# Reading a minibinder interface on a VapC ribonuclease

The target is a VapC toxin family PIN domain ribonuclease from Actinomycetota. Its site combines nonpolar helix surfaces with the polar edges of neighbouring loops and strands.

Target sequence: MKAVVDASVAVSLMLNPSLRAISAQLAGYDSLHAPGHFDVECTSAFRKAMLRGSLTFEQFGRLALAVPLFPVRRHLIGDLVPRMVEISRNSTMYDAAYIALAEGLSADLISSDQRLRSVPGLRCRVLQLPANQT

The starting design is a 91-residue minibinder: MKEKLKKVAKKYGLDEIIEELEKKEEEKGGEEPITDEEIKEILLKFANEDFRKYFKGGEDKTIAKQALAFIIMKKNPDAPVSEIFNLILKI

A model of the two together, with the target as the first chain:
């Protein structure tokens, strides 16, 4: 079974060593996947944390340099665009890329956003993070 | 990369990977260093068929580190991902 991993999930795992149930869940998949903007989303989240004082610059740099090592296959988005348009009224294009990728791979979408489950006409299963993160 | 990788593999109980790396070095006669491509191919064998299928087409060192991270996560589901990545980054 394949999973598509939302950037927020990866960021949480990289910041919070107590999220062991989530890491064990990801370890149960045969492969992990993300659309091509995954790395920018992760590094952007770490930069925002640094700017608000939650990370030092050195911590930000170490975390950002680790993002490419996260074991997801990065996918080009161009082939996903037709499906992203179909669901565009009920999602951002960033989220639509994750949904379209998960549908195209017959993968679970692992996300921290419960609202993705209520997008009409989804063709993939969306699994949510446990409520006790942070 | 090889010696640091073996150290991380030892920490997480991946003795079979260490054995395969040493076997490959032996096959090369001991004076030719094992390449990043050879390390990648060994690690891809220890991942799974689906990982091998999708994790090609990048820099050998990067794919090797991604494969090592995935193998460690699968064998050590209770290990913090942040700690795994701190160690692998230093390779």
């Amino acid at each position: 079974m394949k999973a598509v991993v939302d950037a927020s999930v990866a960021v949480s795992l990289m910041l919070n060593p107590s999220l062991r149930a989530i890491s064990a869940q990801l370890a149960g998949y045969d492969s992990l996947h993300a659309p091509g903007h995954f790395d920018v989303e992760c590094t952007s989240a770490f930069r925002k944390a640094m700017l608000r004082g939650s990370l030092t610059f050195e911590q930000f740099g170490r975390l950002a340099l680790a993002v490419p090592l996260f074991p997801v296959r990065r996918h080009l988005i161009g082939d996903l665009v037709p499906r992203m348009v179909e669901i565009s009224r009920n999602s951002t294009m960033y989220d639509a890329a994750y949904i379209a990728l998960a549908e195209g791979l017959s993968a679970d979408l692992i996300s921290s956003d419960q609202r993705l489950r209520s997008v009409p006409g989804l063709r993939c299963r969306v699994l949510q993070l446990p409520a006790n993160q942070t | 990369m090889k010696e640091k990788l073996k150290k991380v593999a030892k920490k997480y109980g991946l003795d079979e990977i260490i054995e395969e790396l040493e076997k490959k070095e032996e096959e090369k006669g001991g004076e030719e260093p094992i390449t990043d491509e050879e390390i990648k191919e060994i690690l891809l064998k220890f991942a799974n068929e689906d990982f091998r299928k999708y994790f090609k087409g990048g820099e050998d060192k990067t794919i090797a580190k991604q494969a090592l991270a995935f193998i460690i996560m699968k064998k050590n589901p209770d290990a913090p991902v942040s700690e795994i990545f701190n160690l692998i980054l230093k390779i």

Every structure and binding outcome here is computed, and none comes from a measurement. Each trial makes one edit to the binder and is compared with the incumbent, the best design so far. An edit is carried forward only when it produces a new incumbent.

## Trial 1: F85Y

Binder Phe85, in helix 6, packs against the target's Met14, Ala66, Phe70 and Pro71. What does F85Y do to affinity for the target?

Prediction: It lowers it.

Tyrosine keeps three of those partners and adds Leu69, but loses Met14. Its hydroxyl finds no hydrogen bond on the target and probably sits poorly in this nonpolar patch.

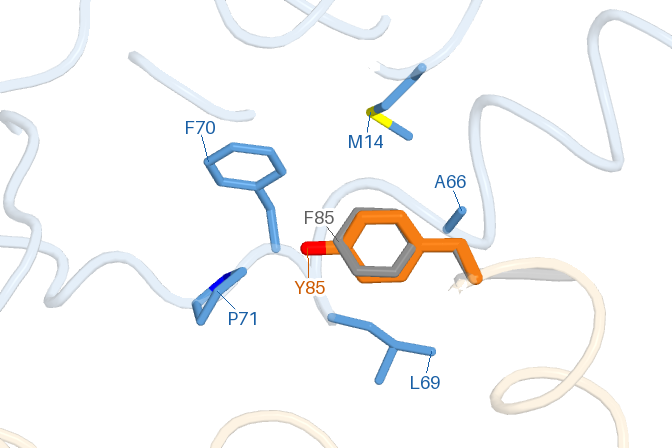
F85Y beside target Met14, Ala66, Leu69, Phe70 and Pro71, with the old side chain gray, the new one orange and the target's residues blue. Only one of the repeated predictions is pictured each time, with dashes for its possible hydrogen bonds; the text counts only contacts that most of the models share.

## Trial 2: Q66M

In helix 5, binder Gln66 hydrogen-bonds to the backbone of target Pro68 and rests on Leu69 and Pro71. Does Q66M improve, impair or maintain binding?

Prediction: It likely impairs it severely.

The model no longer places the binder with confidence. Methionine is similar in length but lacks the amide, which suggests that the hydrogen bond matters more than extra nonpolar surface.

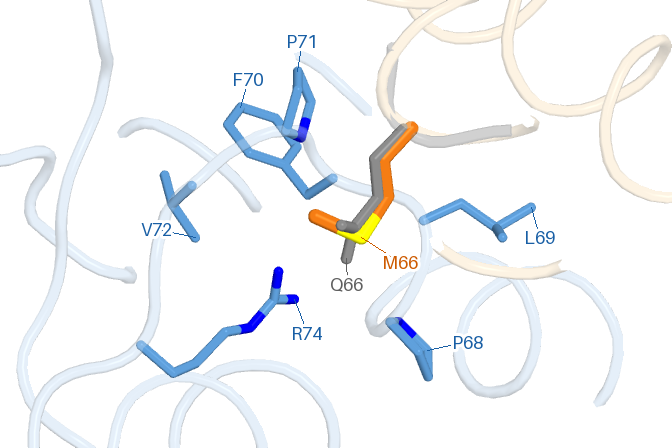
Q66M laid onto the earlier pose, near target Pro68, Leu69 and Pro71.

## Trial 3: L89H

Binder Leu89, in helix 6, lies against target Leu65 and Leu69. How does L89H affect the thermodynamic favourability of binding?

Prediction: It goes down.

Histidine retains only Leu65. A flat, polar ring is probably a poorer match for two leucines than another leucine is.

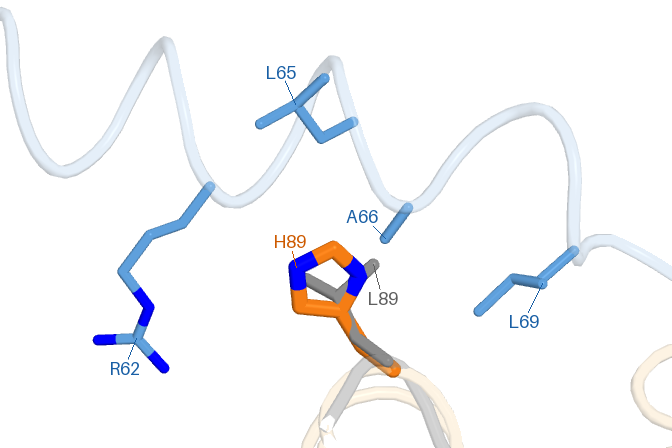
L89H with target Arg62, Leu65, Ala66 and Leu69.

## Trial 4: F55Q

From a loop, binder Phe55 covers target Pro71, Val72 and Arg73. What happens to affinity with F55Q?

Prediction: It falls sharply.

No reliable bound arrangement emerges. Flexible, polar glutamine presumably cannot replace the broad face that the ring lays over this stretch.

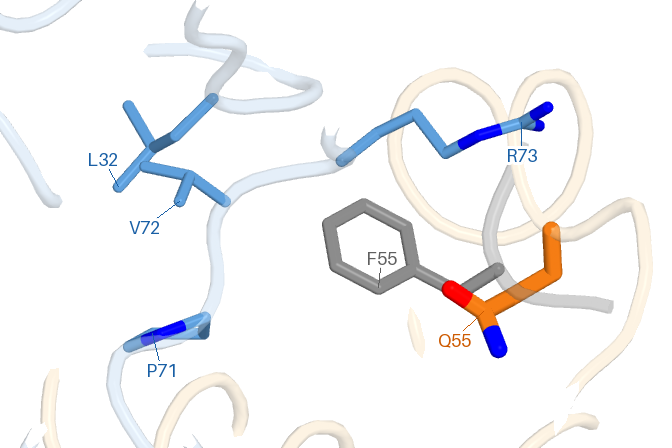
F55Q superimposed on the earlier pose, beside target Pro71, Val72 and Arg73.

## Trial 5: P77W

Pro77, in a binder loop, touches target Ala24, and its backbone hydrogen-bonds to Ser23. Does P77W help binding, harm it or leave it alone?

Prediction: It likely does great harm.

The binder's position becomes uncertain. Tryptophan may be too bulky so near the target helix, and removing proline may also loosen the loop.

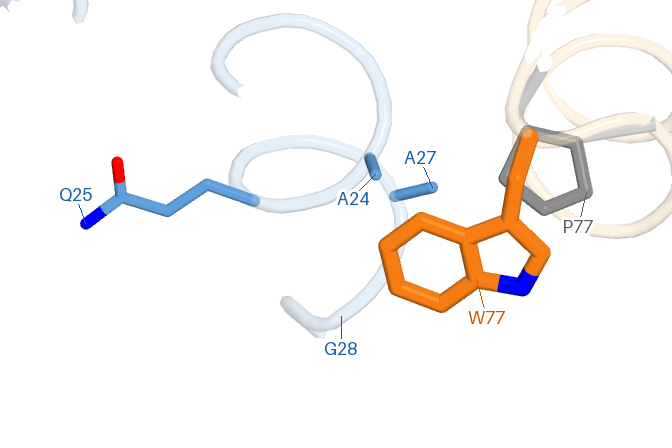
P77W placed on the earlier pose, near target Ala24, Gln25, Ala27 and Gly28.

## Trial 6: V81I

Binder Val81, in helix 6, contacts target Leu13. Which way does V81I move the favourability of binding?

Prediction: It goes up.

Isoleucine holds on to Leu13 and also reaches Ser23. One more carbon seems to fill spare room while preserving valine's branched, nonpolar character. The V81I design becomes the incumbent.

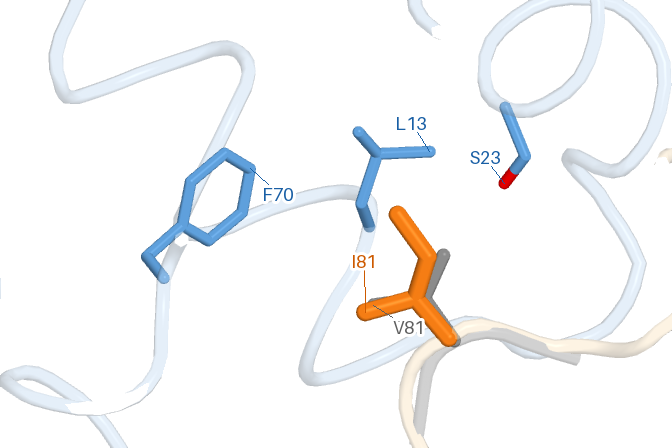
V81I among target Leu13, Ser23 and Phe70.

## Trial 7: S82I

Next along helix 6, binder Ser82 sits against target Met14. What does S82I do to affinity?

Prediction: It lowers it greatly.

The model cannot settle on a complex. A nonpolar neighbour does not guarantee space, and the branched isoleucine may crowd a spot that fits serine.

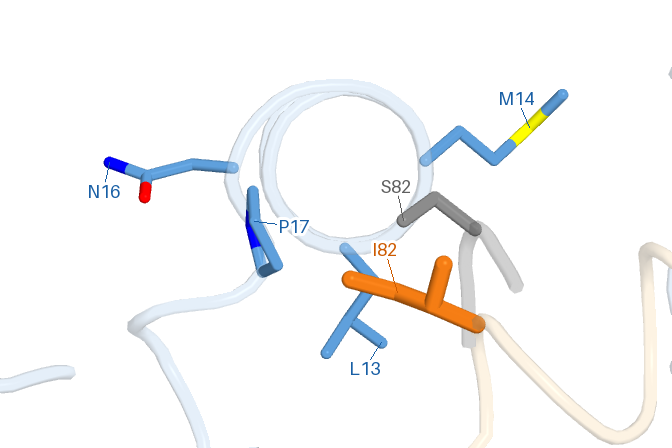
S82I next to target Leu13, Met14, Asn16 and Pro17.

## Trial 8: F85R

Binder Phe85 still occupies the patch formed by target Met14, Ala66, Phe70 and Pro71. Does F85R improve, impair or maintain binding?

Prediction: It likely impairs it badly.

There is no trustworthy pose to inspect. Burying a charge here with no acidic partner would be costly, consistent with the milder penalty predicted for tyrosine's hydroxyl.

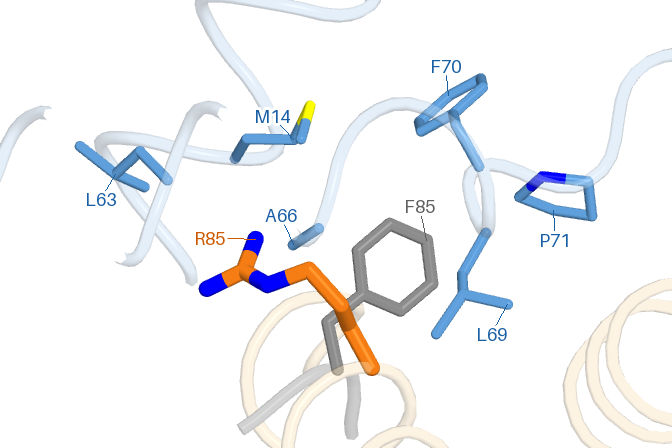
F85R with target Met14, Ala66, Leu69, Phe70 and Pro71.

## Trial 9: N48G

Binder Asn48, in a loop, leans on target Asp30 and hydrogen-bonds to its backbone. How is the favourability of binding affected by N48G?

Prediction: It drops steeply.

Confidence in the docking is lost. Glycine has no side chain to make that bond and adds flexibility, and either change could unsettle this edge of the interface.

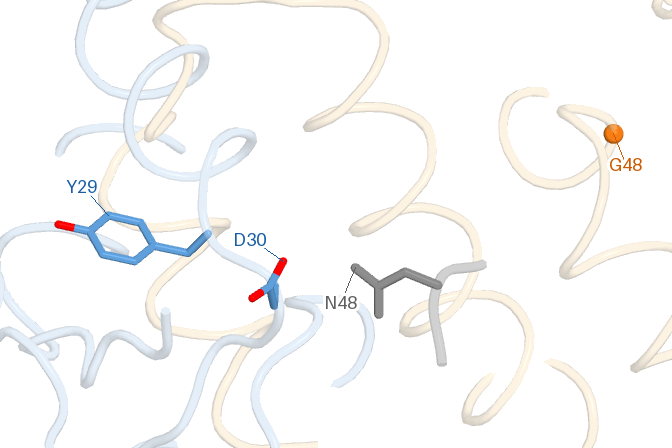
N48G overlaid on the earlier pose, beside target Tyr29 and Asp30.

## Trial 10: F85L

The incumbent's Phe85 presents an aromatic ring to target Met14, Ala66, Phe70 and Pro71. What effect does F85L have on affinity?

Prediction: It raises it.

Leucine keeps Met14 and Phe70, gives up Ala66 and Pro71, and gains Leu69. Helix 5 also makes new contacts: binder Ala69 with target Pro71, binder Phe70 with target Asp30, and binder Met73 with target Ala27.

Unlike tyrosine and arginine, leucine is wholly nonpolar, and being smaller than phenylalanine it may let the adjacent helix settle closer. The incumbent is now V81I+F85L.

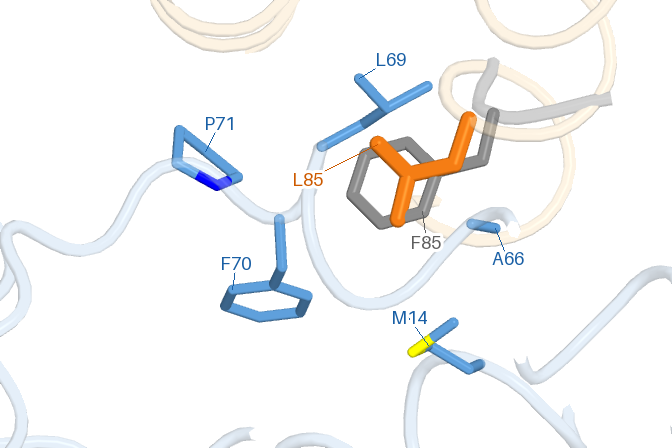
F85L amid target Met14, Ala66, Leu69, Phe70 and Pro71.

## Trial 11: F70Y

The binder's own Phe70, in helix 5, now rests on target Asp30. Is binding improved, impaired or maintained by F70Y?

Prediction: It is likely much impaired.

The variant has no dependable placement. A hydroxyl might seem suited to a neighbouring aspartate, but it may lack the room or the angle to bond.

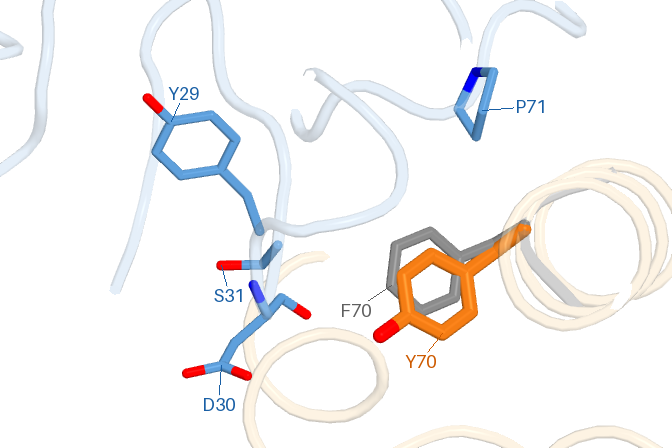
F70Y set onto the earlier pose, near target Tyr29, Asp30, Ser31 and Pro71.

## Trial 12: F55I

Binder Phe55 spans target Pro71, Val72 and Arg73 from its loop. What does F55I do to the thermodynamic favourability of binding?

Prediction: It goes down.

Isoleucine makes no consistent target contact, although binder Phe51 now meets Pro71. Together with the glutamine result, this suggests that the position needs the ring's reach and flat shape as well as nonpolar character.

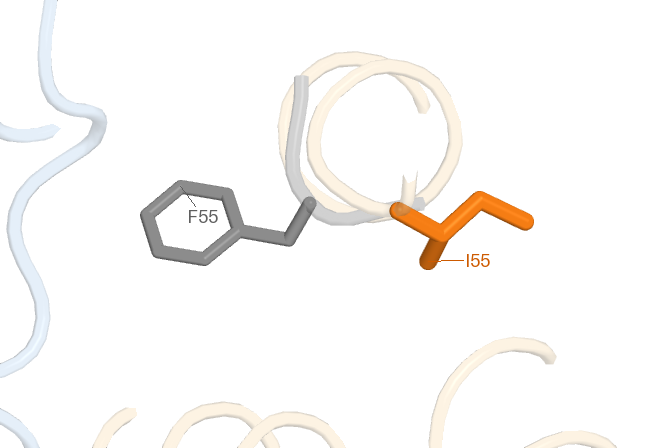
F55I with the old binder laid onto the new pose, and no target residue close enough to draw.

## Trial 13: D50H

In helix 4, binder Asp50 forms a salt bridge with target Lys2, hydrogen-bonds to Ser31, and packs against Asp30 and Ser31. How does affinity respond to D50H?

Prediction: It falls a long way.

Histidine only grazes Ser31, and both the salt bridge and the hydrogen bond disappear. The compact, negative carboxylate appears necessary for engaging the lysine and serine together.

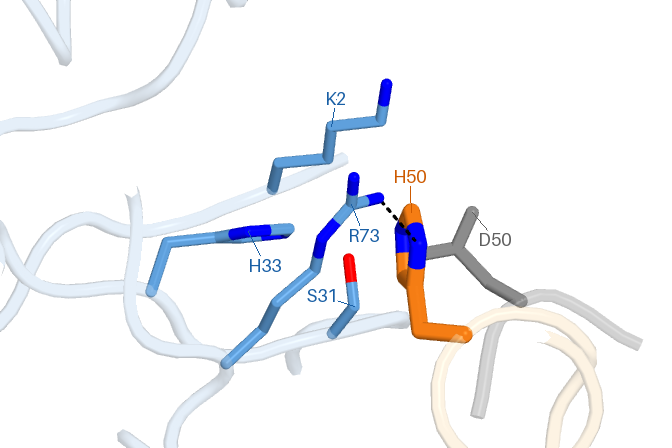
D50H with the old binder laid onto the new pose, near target Lys2, Ser31, His33 and Arg73.

## Trial 14: L89N

In the incumbent, binder Leu89 contacts target Arg62, Leu65, Ala66 and Leu69. Does L89N strengthen, weaken or preserve binding?

Prediction: It likely weakens it greatly.

Asparagine keeps only Leu69. Farther away, binder Met73 gains target Leu32, but binder Asp50 loses its packing on Ser31 and binder Phe55 loses Pro71 and Val72. As with histidine, a polar group seems to cover this helix poorly, and here the disturbance appears to spread across the interface.

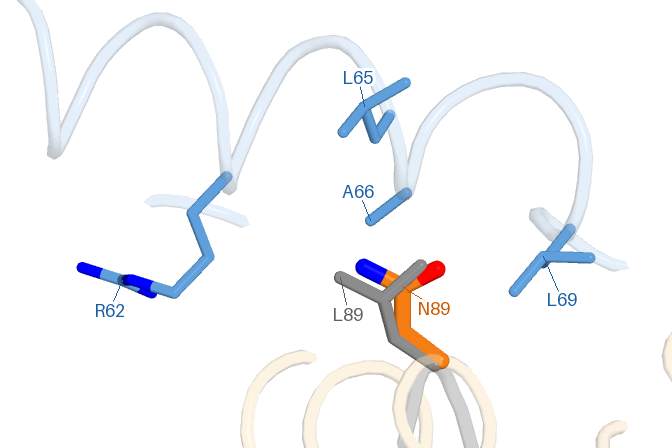
L89N facing target Arg62, Leu65, Ala66 and Leu69.

## Trial 15: A79L

Binder Ala79, in the loop before helix 6, only brushes target Ser23. How does A79L change the favourability of binding?

Prediction: It goes down.

Leucine is just as marginal against Ser23, while binder Pro77 gains a backbone-to-backbone hydrogen bond with target Ala24. These contacts do not explain the decline.

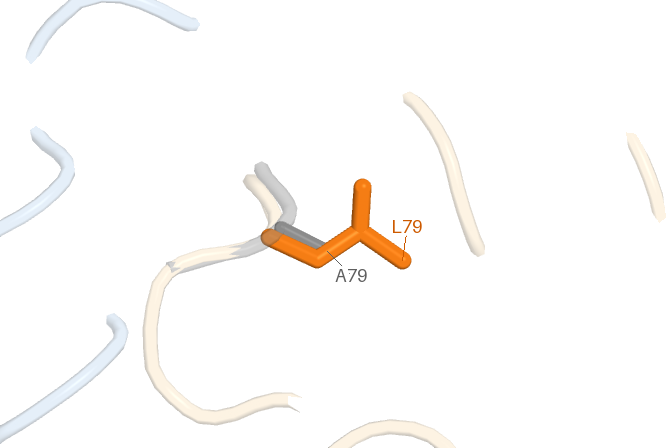
A79L, with no target residue near enough to be drawn.

## Trial 16: P77W

With V81I+F85L in place, binder Pro77 packs on target Ala24, without its earlier hydrogen bond to Ser23. What does P77W do to affinity in this setting?

Prediction: It lowers it sharply.

Again the model finds no convincing pose. The repeat points to tryptophan's bulk or the loss of proline's rigidity, more than to the Ser23 bond.

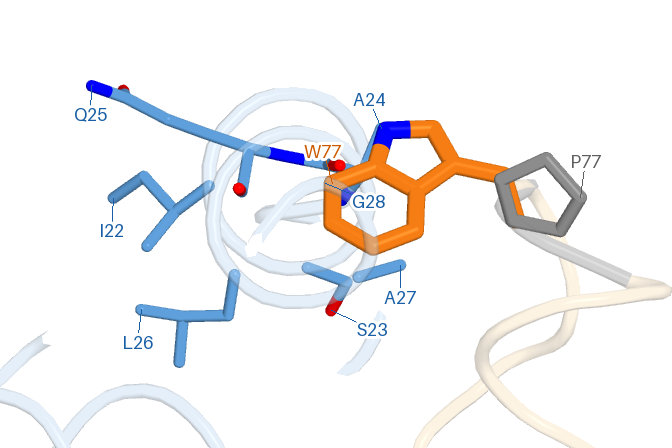
P77W laid onto the earlier pose, alongside target Ser23, Ala24, Gln25 and Ala27.

## What this target wants from a binder

The best design is V81I+F85L. It is predicted to bind far better than the starting design, with a confidently modelled interface.

Final sequence: MKEKLKKVAKKYGLDEIIEELEKKEEEKGGEEPITDEEIKEILLKFANEDFRKYFKGGEDKTIAKQALAFIIMKKNPDAPISEILNLILKI

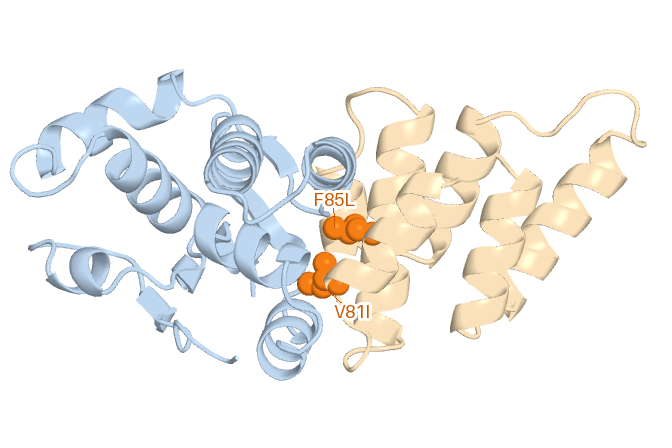
The whole final complex, with the target pale blue, the binder pale orange and the side chains changed by V81I+F85L as orange spheres.

The predictions favour well-fitted aliphatic side chains along binder helix 6. Ile81 meets target Leu13, Ser23 and Phe70, Leu85 meets Met14, Leu69 and Phe70, and Leu89 covers Arg62, Leu65, Ala66 and Leu69. Polar or charged replacements at 85 and 89 are disfavoured.

They also favour keeping the binder's polar anchors: Asp50 for target Lys2 and Ser31, and the amides of Asn48 and Gln66 for the backbones of target Asp30 and Pro68. Phenylalanine is preferred at binder position 55, over target Pro71 to Arg73, and at position 70, where even an added hydroxyl is poorly tolerated. Binder Tyr54, Lys74 and Asp78 supply further modelled hydrogen bonds, though no trial tests them.

Finally, the predictions favour leaving binder Pro77, Ala79 and Ser82 compact. Larger nonpolar side chains fare worse at all three, so added bulk is worth trying mainly where the target appears to offer room, as it does beside position 81.